Biochemist: The target is the N-terminal domain of an ATP synthase F1 delta/epsilon subunit from Candidatus Wildermuthbacteria: MMFPLSIFAFDREVFTGSARSLSVPGALGRMQILPDHIPIVSSLVAGEVVIEKEDGTRETLPIESGILEVNKKEVVALVNF

The starting binder is a nanobody, numbered sequentially along its chain: QVQLQESGGGLVQPGGSLRLSCAASGSTFSDLVMGWYRQDPGKGRELVALILTNGRTRYAGSVKGRFTISRDNAKNTVYLEMSSLKPEDTAVYYCNALAKDSGGIIVRFWGQGTQVTVSS

Structure prediction before any mutation:
């Protein structure tokens, strides 16, 4: 089971596709986003964003900061490297 | 400190069109990521469209092909051109700006919102 995910930097699209999970460095600790996660808005701190992609492979993004938005239709993040 | 002022909302019939505008001040506009969000009564706020500093755009699936976000950096203004409007597009539409502060932290600014009502 998967969810739509879009990750942007200020000046480019970083990732668009389906993900099995997303692990992020939330301000209050690391968070894992799975399909059907409750809606949230969270600040991201320095750390690694880990995308488990549709094919089961992982992509890791070392970020300096970000904002994560989860809603019923999709997950969107804006990150700063 | 970024200030945002929306305009262009109103009442339209289904199938109609509207153009929303949002004037920004208080920061270098070309460095901002700009967007439009909307909120139905009793529901959460959702992303409608996003435009990056390089002009790259992203749309919610429900509006793709009907709405167009654009920016005019010379006028410090972002637009949302809405066509083929449906009753489910009825919402308060908010302009949103994302900026980096001096420490690299992403800071979000909101306008006051403009009402769009699609009704026969």
């Amino acid at each position: 089971m998967m969810f739509p995910l879009s990750i942007f930097a200020f000046d480019r699209e970083v990732f668009t596709g389906s993900a099995r999970s997303l692990s992020v460095p939330g301000a209050l600790g690391r968070m894992q986003i799975l399909p059907d996660h409750i809606p949230i808005v969270s600040s991201l701190v320095a750390g690694e964003v880990v995308i488990e992609k549709e094919d089961g492979t992982r992509e890791t993004l070392p970020i300096e900061s970000g904002i994560l938005e989860v809603n019923k239709k999709e997950v969107v993040a804006l990150v700063n490297f | 400190q970024v200030q945002l002022q929306e305009s262009g909302g109103g009442l339209v019939q289904p199938g109609g069109s509207l153009r929303l505008s949002c004037a920004a001040s208080g920061s270098t506009f070309s460095d901002l990521v700009m967007g439009w969000y909307r909120q139905d009564p009793g529901k959460g706020r959702e992303l409608v469209a996003l435009i990056l500093t390089n002009g790259r755009t992203r749309y919610a699936g429900s509006v793709k092909g009907r709405f167009t976000i654009s920016r005019d950096n010379a006028k410090n203004t972002v637009y949302l051109e809405m066509s083929s409007l449906k009753p489910e597009d009825t919402a308060v539409y908010y302009c949103n700006a994302l900026a980096k502060d001096s420490g690299g932290i992403i800071v979000r600014f909101w306008g006051q919102g403009t009402q769009v009502t699609v009704s026969s």

How does it sit?

Structural biologist: It lies across the target's strands, with CDR2 around target Phe8 and the Phe10 loop, CDR3 against target Ile67, Leu78 and Asn80, and framework Tyr37 at target Glu69. All structures and outcomes here are computer predictions, unconfirmed by experiment.

Biochemist: What does the nanobody mutation Arg108Gln do?

Structural biologist: This CDR3 arginine packs against target Ile67 and forms a salt bridge with Glu69. The design ranks worse than the start. Glutamine keeps the packing, but the lost charge pair probably costs it, and binder Gly104 also loses a hydrogen bond to target Asn80.

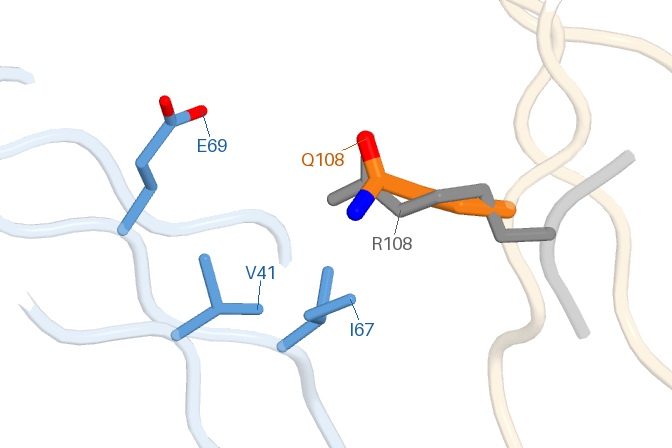
Arg108Gln near target Ile67 and Glu69, with the old side chain gray, the new one orange and target residues blue. Each close-up shows one of several predicted models, with close polar atoms joined by dashes; the text counts only contacts that most of the models share.

Biochemist: And Val33Phe/Lys100Val?

Structural biologist: Val33 in CDR1 touches target Phe10 and Leu78; Lys100 in CDR3 touches Phe10 and hydrogen-bonds to Asn80. The modelled interaction gets much weaker. The new ring reaches target Phe8, position 100 loses Asn80, and the pose shifts. Crowding or the missing bond could be responsible.

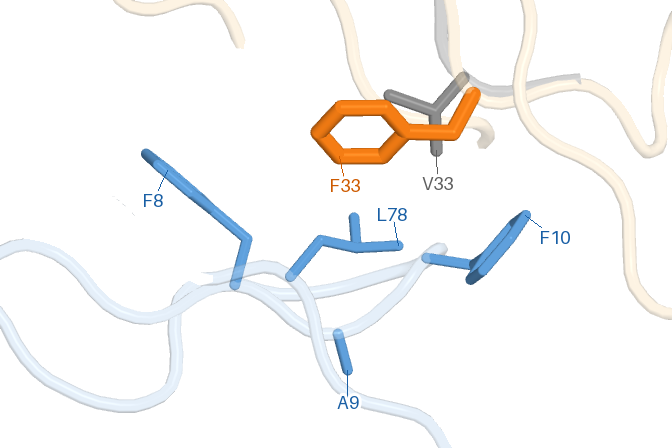
Val33Phe beside target Phe8, Phe10 and Leu78.

Biochemist: What about Asn54Lys, in CDR2?

Structural biologist: Asn54 rests on target Asp11 and hydrogen-bonds to its backbone. The mutant outperforms the start in silico and becomes the current lead. Lysine forms a salt bridge with Asp11, so complementary charge likely helps, and binder Leu52 now touches that aspartate too.

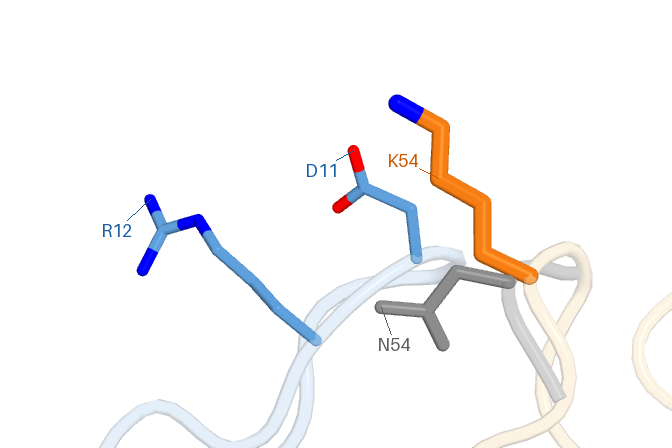
Asn54Lys with target Asp11 and Arg12.

Biochemist: How does Asp101Asn compare?

Structural biologist: Asp101 in CDR3 has no stable target contact. The ranking is essentially unchanged, so the current lead stays. Asparagine finds no partner either.

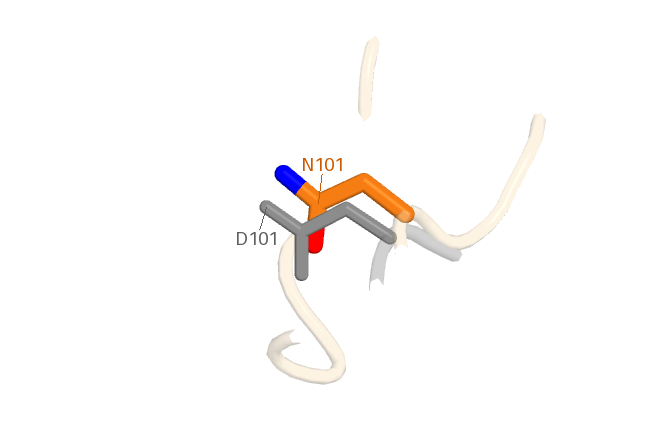
Asp101Asn, with no target residue near enough to draw.

Biochemist: Suppose CDR3 carries Leu98Phe/Arg108Gln?

Structural biologist: Leu98 touches target Leu78, and Arg108 pairs with Glu69. The modelled interaction gets stronger, making this the current lead. Phe98 spans target Phe10, Ile67 and Leu78, while Gln108 meets Ile67. Since Arg108Gln alone hurt earlier, fuller hydrophobic coverage by the ring is a plausible cause, though Leu98Phe is never seen alone.

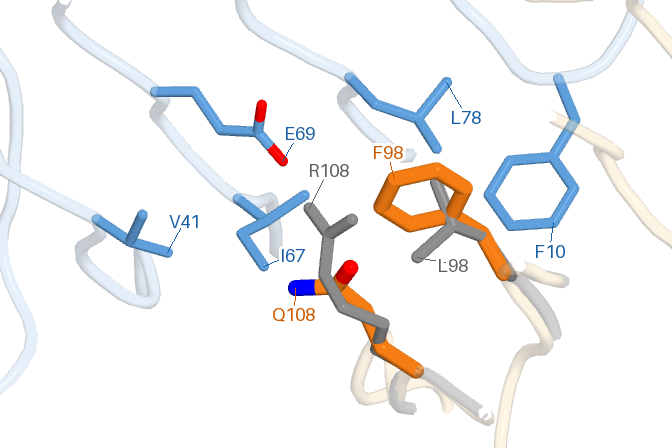
Leu98Phe/Arg108Gln among target Phe10, Ile67, Glu69 and Leu78.

Biochemist: What happens with Gly104Asn?

Structural biologist: This CDR3 glycine hydrogen-bonds through its backbone to target Ser65. The design ranks about level and isn't kept. Asparagine adds packing and a backbone bond at target Asn80, without evident benefit.

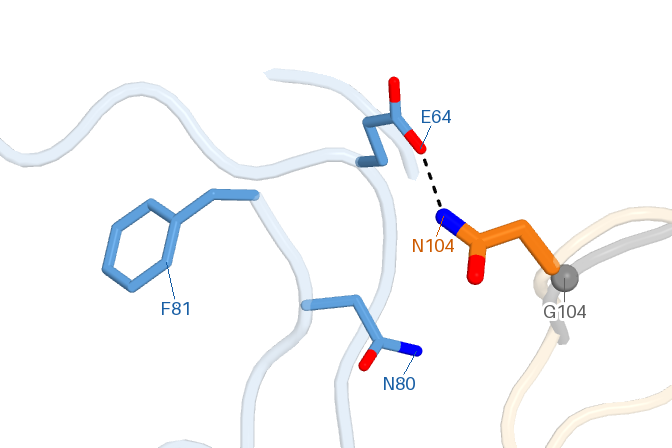
Gly104Asn near target Glu64, Asn80 and Phe81.

Biochemist: And Leu52Gly?

Structural biologist: Leu52 in CDR2 nestles against target Phe8, Asp11 and Arg12. This design ranks far worse. Glycine only grazes target Phe10, presumably leaving a gap and a floppier loop.

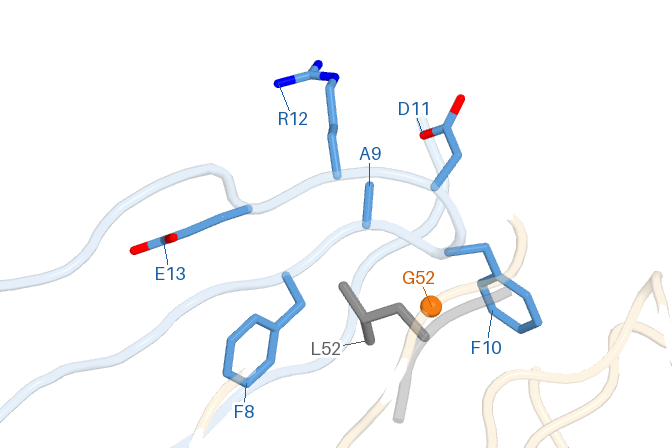
Leu52Gly beside target Phe8 through Glu13.

Biochemist: How does Leu50Trp/Ile106Val fare?

Structural biologist: Leu50 in CDR2 contacts target Phe8; Ile106 in CDR3 covers Phe10, Gly66, Leu78 and Val79. The pair underperforms in silico. Tryptophan extends to target Val76 and Leu78, while valine gains Ser65 but gives up Leu78 and Val79. Either reshaping could spoil the fit.

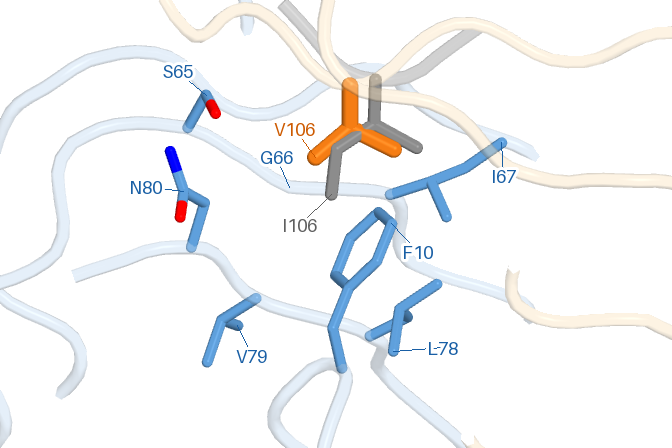
Ile106Val with target Phe10, Ser65, Gly66, Leu78 and Val79.

Biochemist: What of Leu50Ile/Phe98Pro?

Structural biologist: Leu50 sits on target Phe8, and Phe98 on Phe10, Ile67 and Leu78. The result ranks much worse. No reliable pose emerges, so contacts can't explain it. Proline might distort the base of CDR3, but isoleucine can't be cleared.

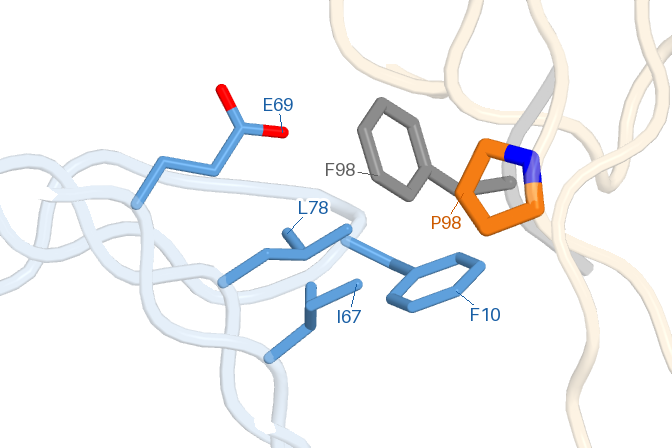
Phe98Pro, laid onto the earlier design's pose, near target Phe10, Ile67 and Leu78.

Biochemist: And Leu50Gly/Phe98Leu, at the same positions?

Structural biologist: Again the original side chains cover target Phe8 and the patch around Leu78. The modelled interaction becomes far weaker. Gly50 makes no lasting contact, Leu98 retains just Leu78, and binder Tyr37 loses target Glu69. Shrinking both probably hollows out the interface.

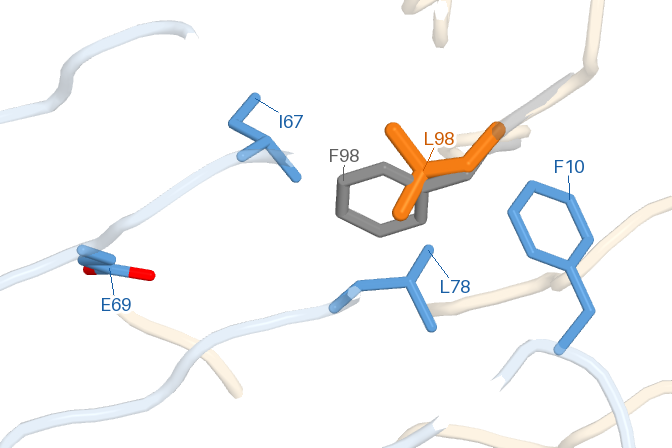
Phe98Leu facing target Phe10, Ile67, Glu69 and Leu78.

Biochemist: Does Ile105Phe change anything?

Structural biologist: Ile105 in CDR3 only brushes target Ser65. The design performs about the same in silico and isn't carried forward. The ring is equally peripheral.

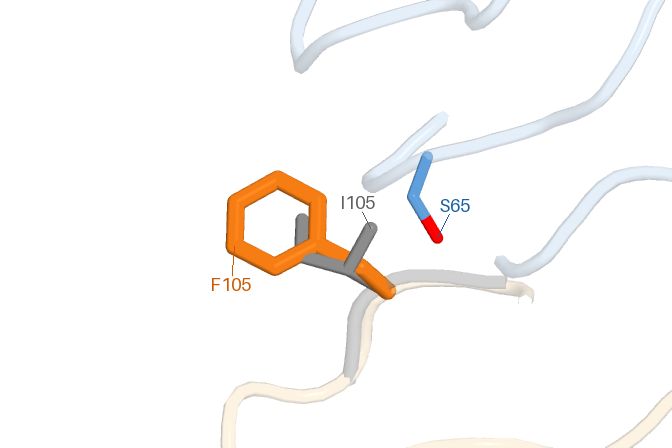
Ile105Phe near target Ser65.

Biochemist: What about its neighbour, with Ile106Met?

Structural biologist: Ile106 lies against target Phe10, Gly66, Leu78 and Val79. The mutant underperforms badly in silico. Methionine keeps those partners and adds Ile67, so the contacts don't explain the drop. Perhaps isoleucine's compact, less flexible shape matters.

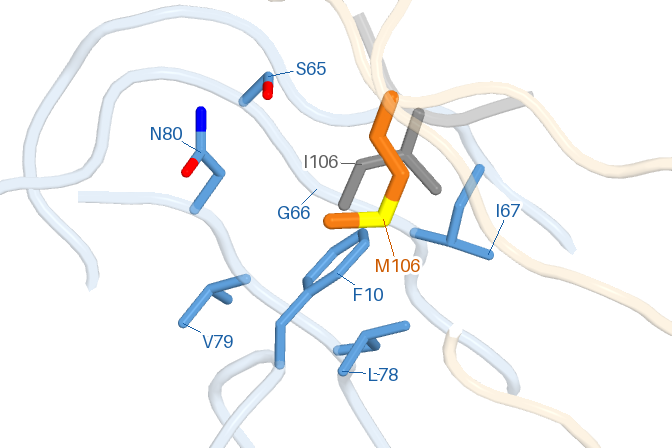
Ile106Met among target Phe10, Gly66, Ile67, Leu78 and Val79.

Biochemist: How about Thr53Leu/Phe98Trp?

Structural biologist: Thr53 in CDR2 packs on target Phe10 and hydrogen-bonds to its backbone through both main chain and hydroxyl. Phe98 touches Phe10, Ile67 and Leu78. Together the mutations rank far worse. Leucine lacks the hydroxyl bond and tryptophan loses Phe10; both may contribute, despite added contacts elsewhere.

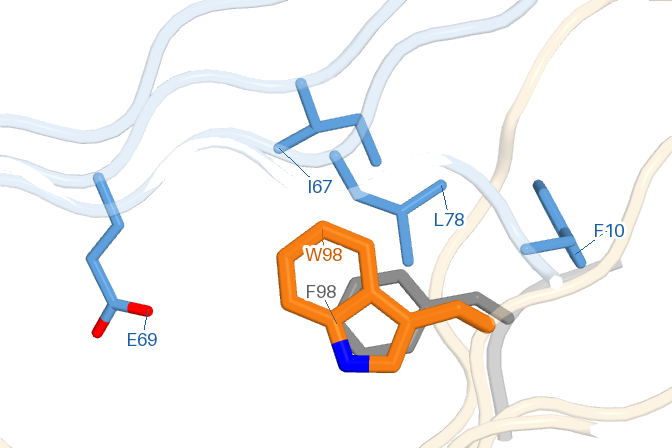
Phe98Trp with target Phe10, Ile67, Glu69 and Leu78.

Biochemist: And Asp31Ser/Thr53Ser?

Structural biologist: Asp31 in CDR1 skims target Phe10, which Thr53 both bonds to and packs against. The modelled interaction gets weaker. Ser31 stays marginal, while Ser53 preserves the hydrogen bonds but not the packing. That suggests threonine's methyl matters, although the mutations aren't separated.

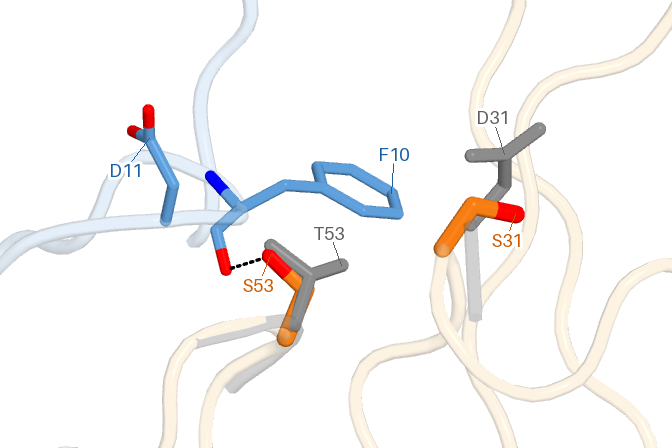
Thr53Ser/Asp31Ser beside target Phe10 and Asp11.

Biochemist: What does Arg58His do?

Structural biologist: Arg58 in CDR2 packs on target Phe8, hydrogen-bonds to Ser6 and forms a salt bridge with Glu74. The design ranks better and becomes the current lead. Histidine drops Ser6 but keeps Phe8 and hydrogen-bonds to Glu74. Its compact ring may fit here more easily than a long, flexible chain.

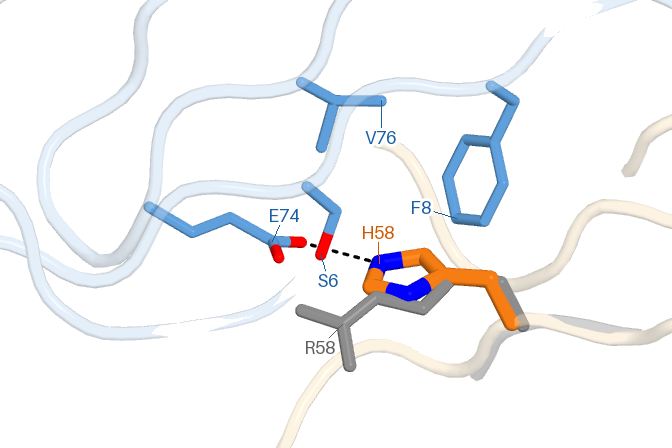
Arg58His with target Ser6, Phe8, Glu74 and Val76.

Biochemist: What about Gly104Val?

Structural biologist: In the current lead, Gly104's backbone bonds to target Ser65 and Asn80. The modelled interaction holds steady, and glycine stays. Valine preserves both bonds; as with asparagine, the side chain seems to matter little.

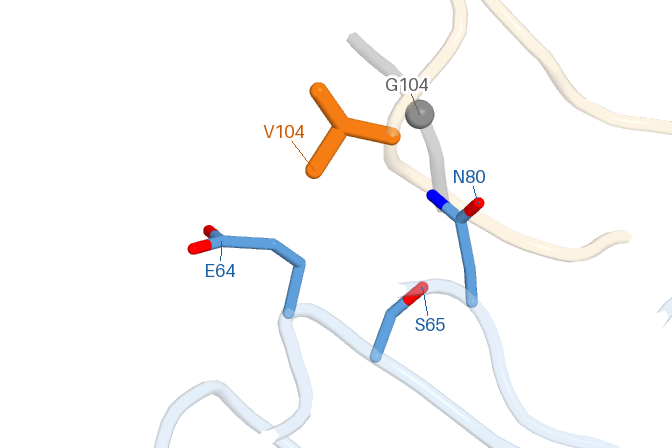
Gly104Val near target Glu64, Ser65 and Asn80.

Biochemist: And Arg56Gly?

Structural biologist: Arg56 in CDR2 forms a salt bridge with target Glu13. The design ranks about the same and isn't adopted. Glycine loses that contact, so the pair apparently contributes little, perhaps because water competes for it.

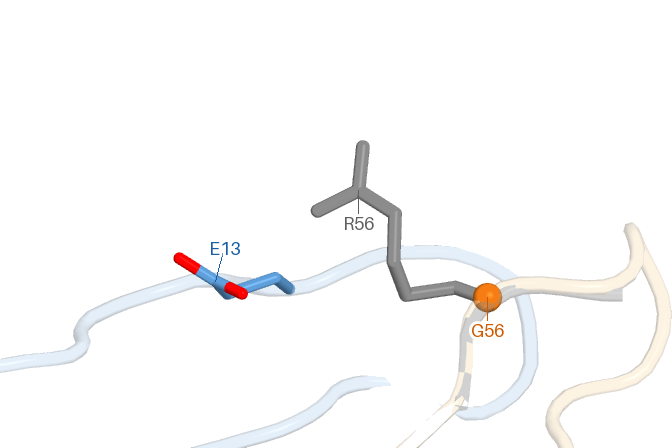
Arg56Gly opposite target Glu13.

Biochemist: How does Thr53Leu do by itself?

Structural biologist: Thr53 holds target Phe10 through packing, main chain and hydroxyl. The mutant underperforms the current lead in silico. Leucine keeps the main-chain bond and packs on target Phe10 and Asp11, but extra bulk apparently can't replace the hydroxyl bond.

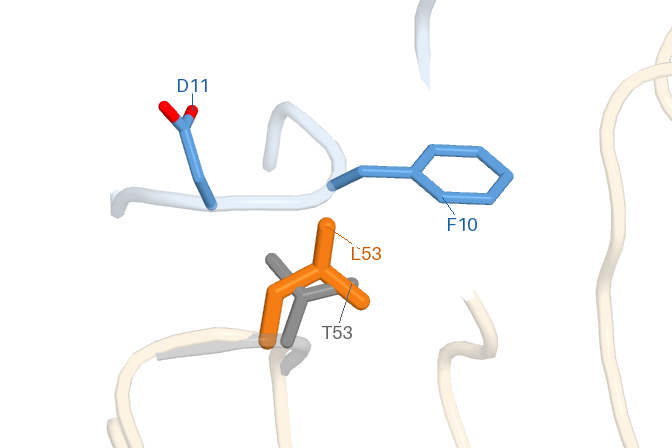
Thr53Leu beside target Phe10 and Asp11.

Biochemist: Which design is best overall?

Structural biologist: The one carrying Asn54Lys/Arg58His/Leu98Phe/Arg108Gln, which ranks far better than the start and has a confidently predicted interface: QVQLQESGGGLVQPGGSLRLSCAASGSTFSDLVMGWYRQDPGKGRELVALILTKGRTHYAGSVKGRFTISRDNAKNTVYLEMSSLKPEDTAVYYCNAFAKDSGGIIVQFWGQGTQVTVSS

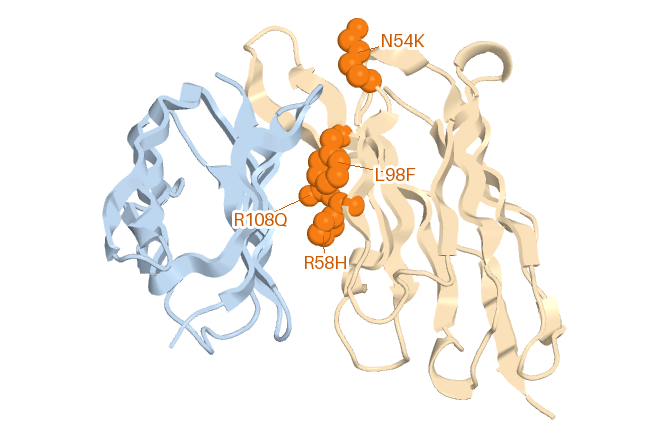
The final complex, with the target pale blue, the binder pale orange and side chains differing from the start as orange spheres.

Biochemist: So what does this target want from a binder?

Structural biologist: The predictions favor closely fitted hydrophobic cover over target Phe8, Phe10, Ile67 and Leu78. On the binder, that means Leu52 and Ile106, and probably Val33, Leu50 and Phe98, which change only in combinations. Position 53 suits threonine, offering both a hydroxyl and packing to target Phe10.

Around that core, they favor binder Lys54 by target Asp11, though its salt bridge is absent from the final model, and binder His58 by target Phe8 and Glu74. Binder Lys100 and Tyr37 keep hydrogen bonds to target Asn80 and Glu69. Binder positions 56, 101, 104 and 105 tolerate the mutations tried.

The predictions argue against stripping core side chains, putting methionine at 106 or leucine at 53, and removing Arg108's charge as a lone change. Extra bulk or proline in the core is also suspect, since added contacts help little if the shape doesn't fit.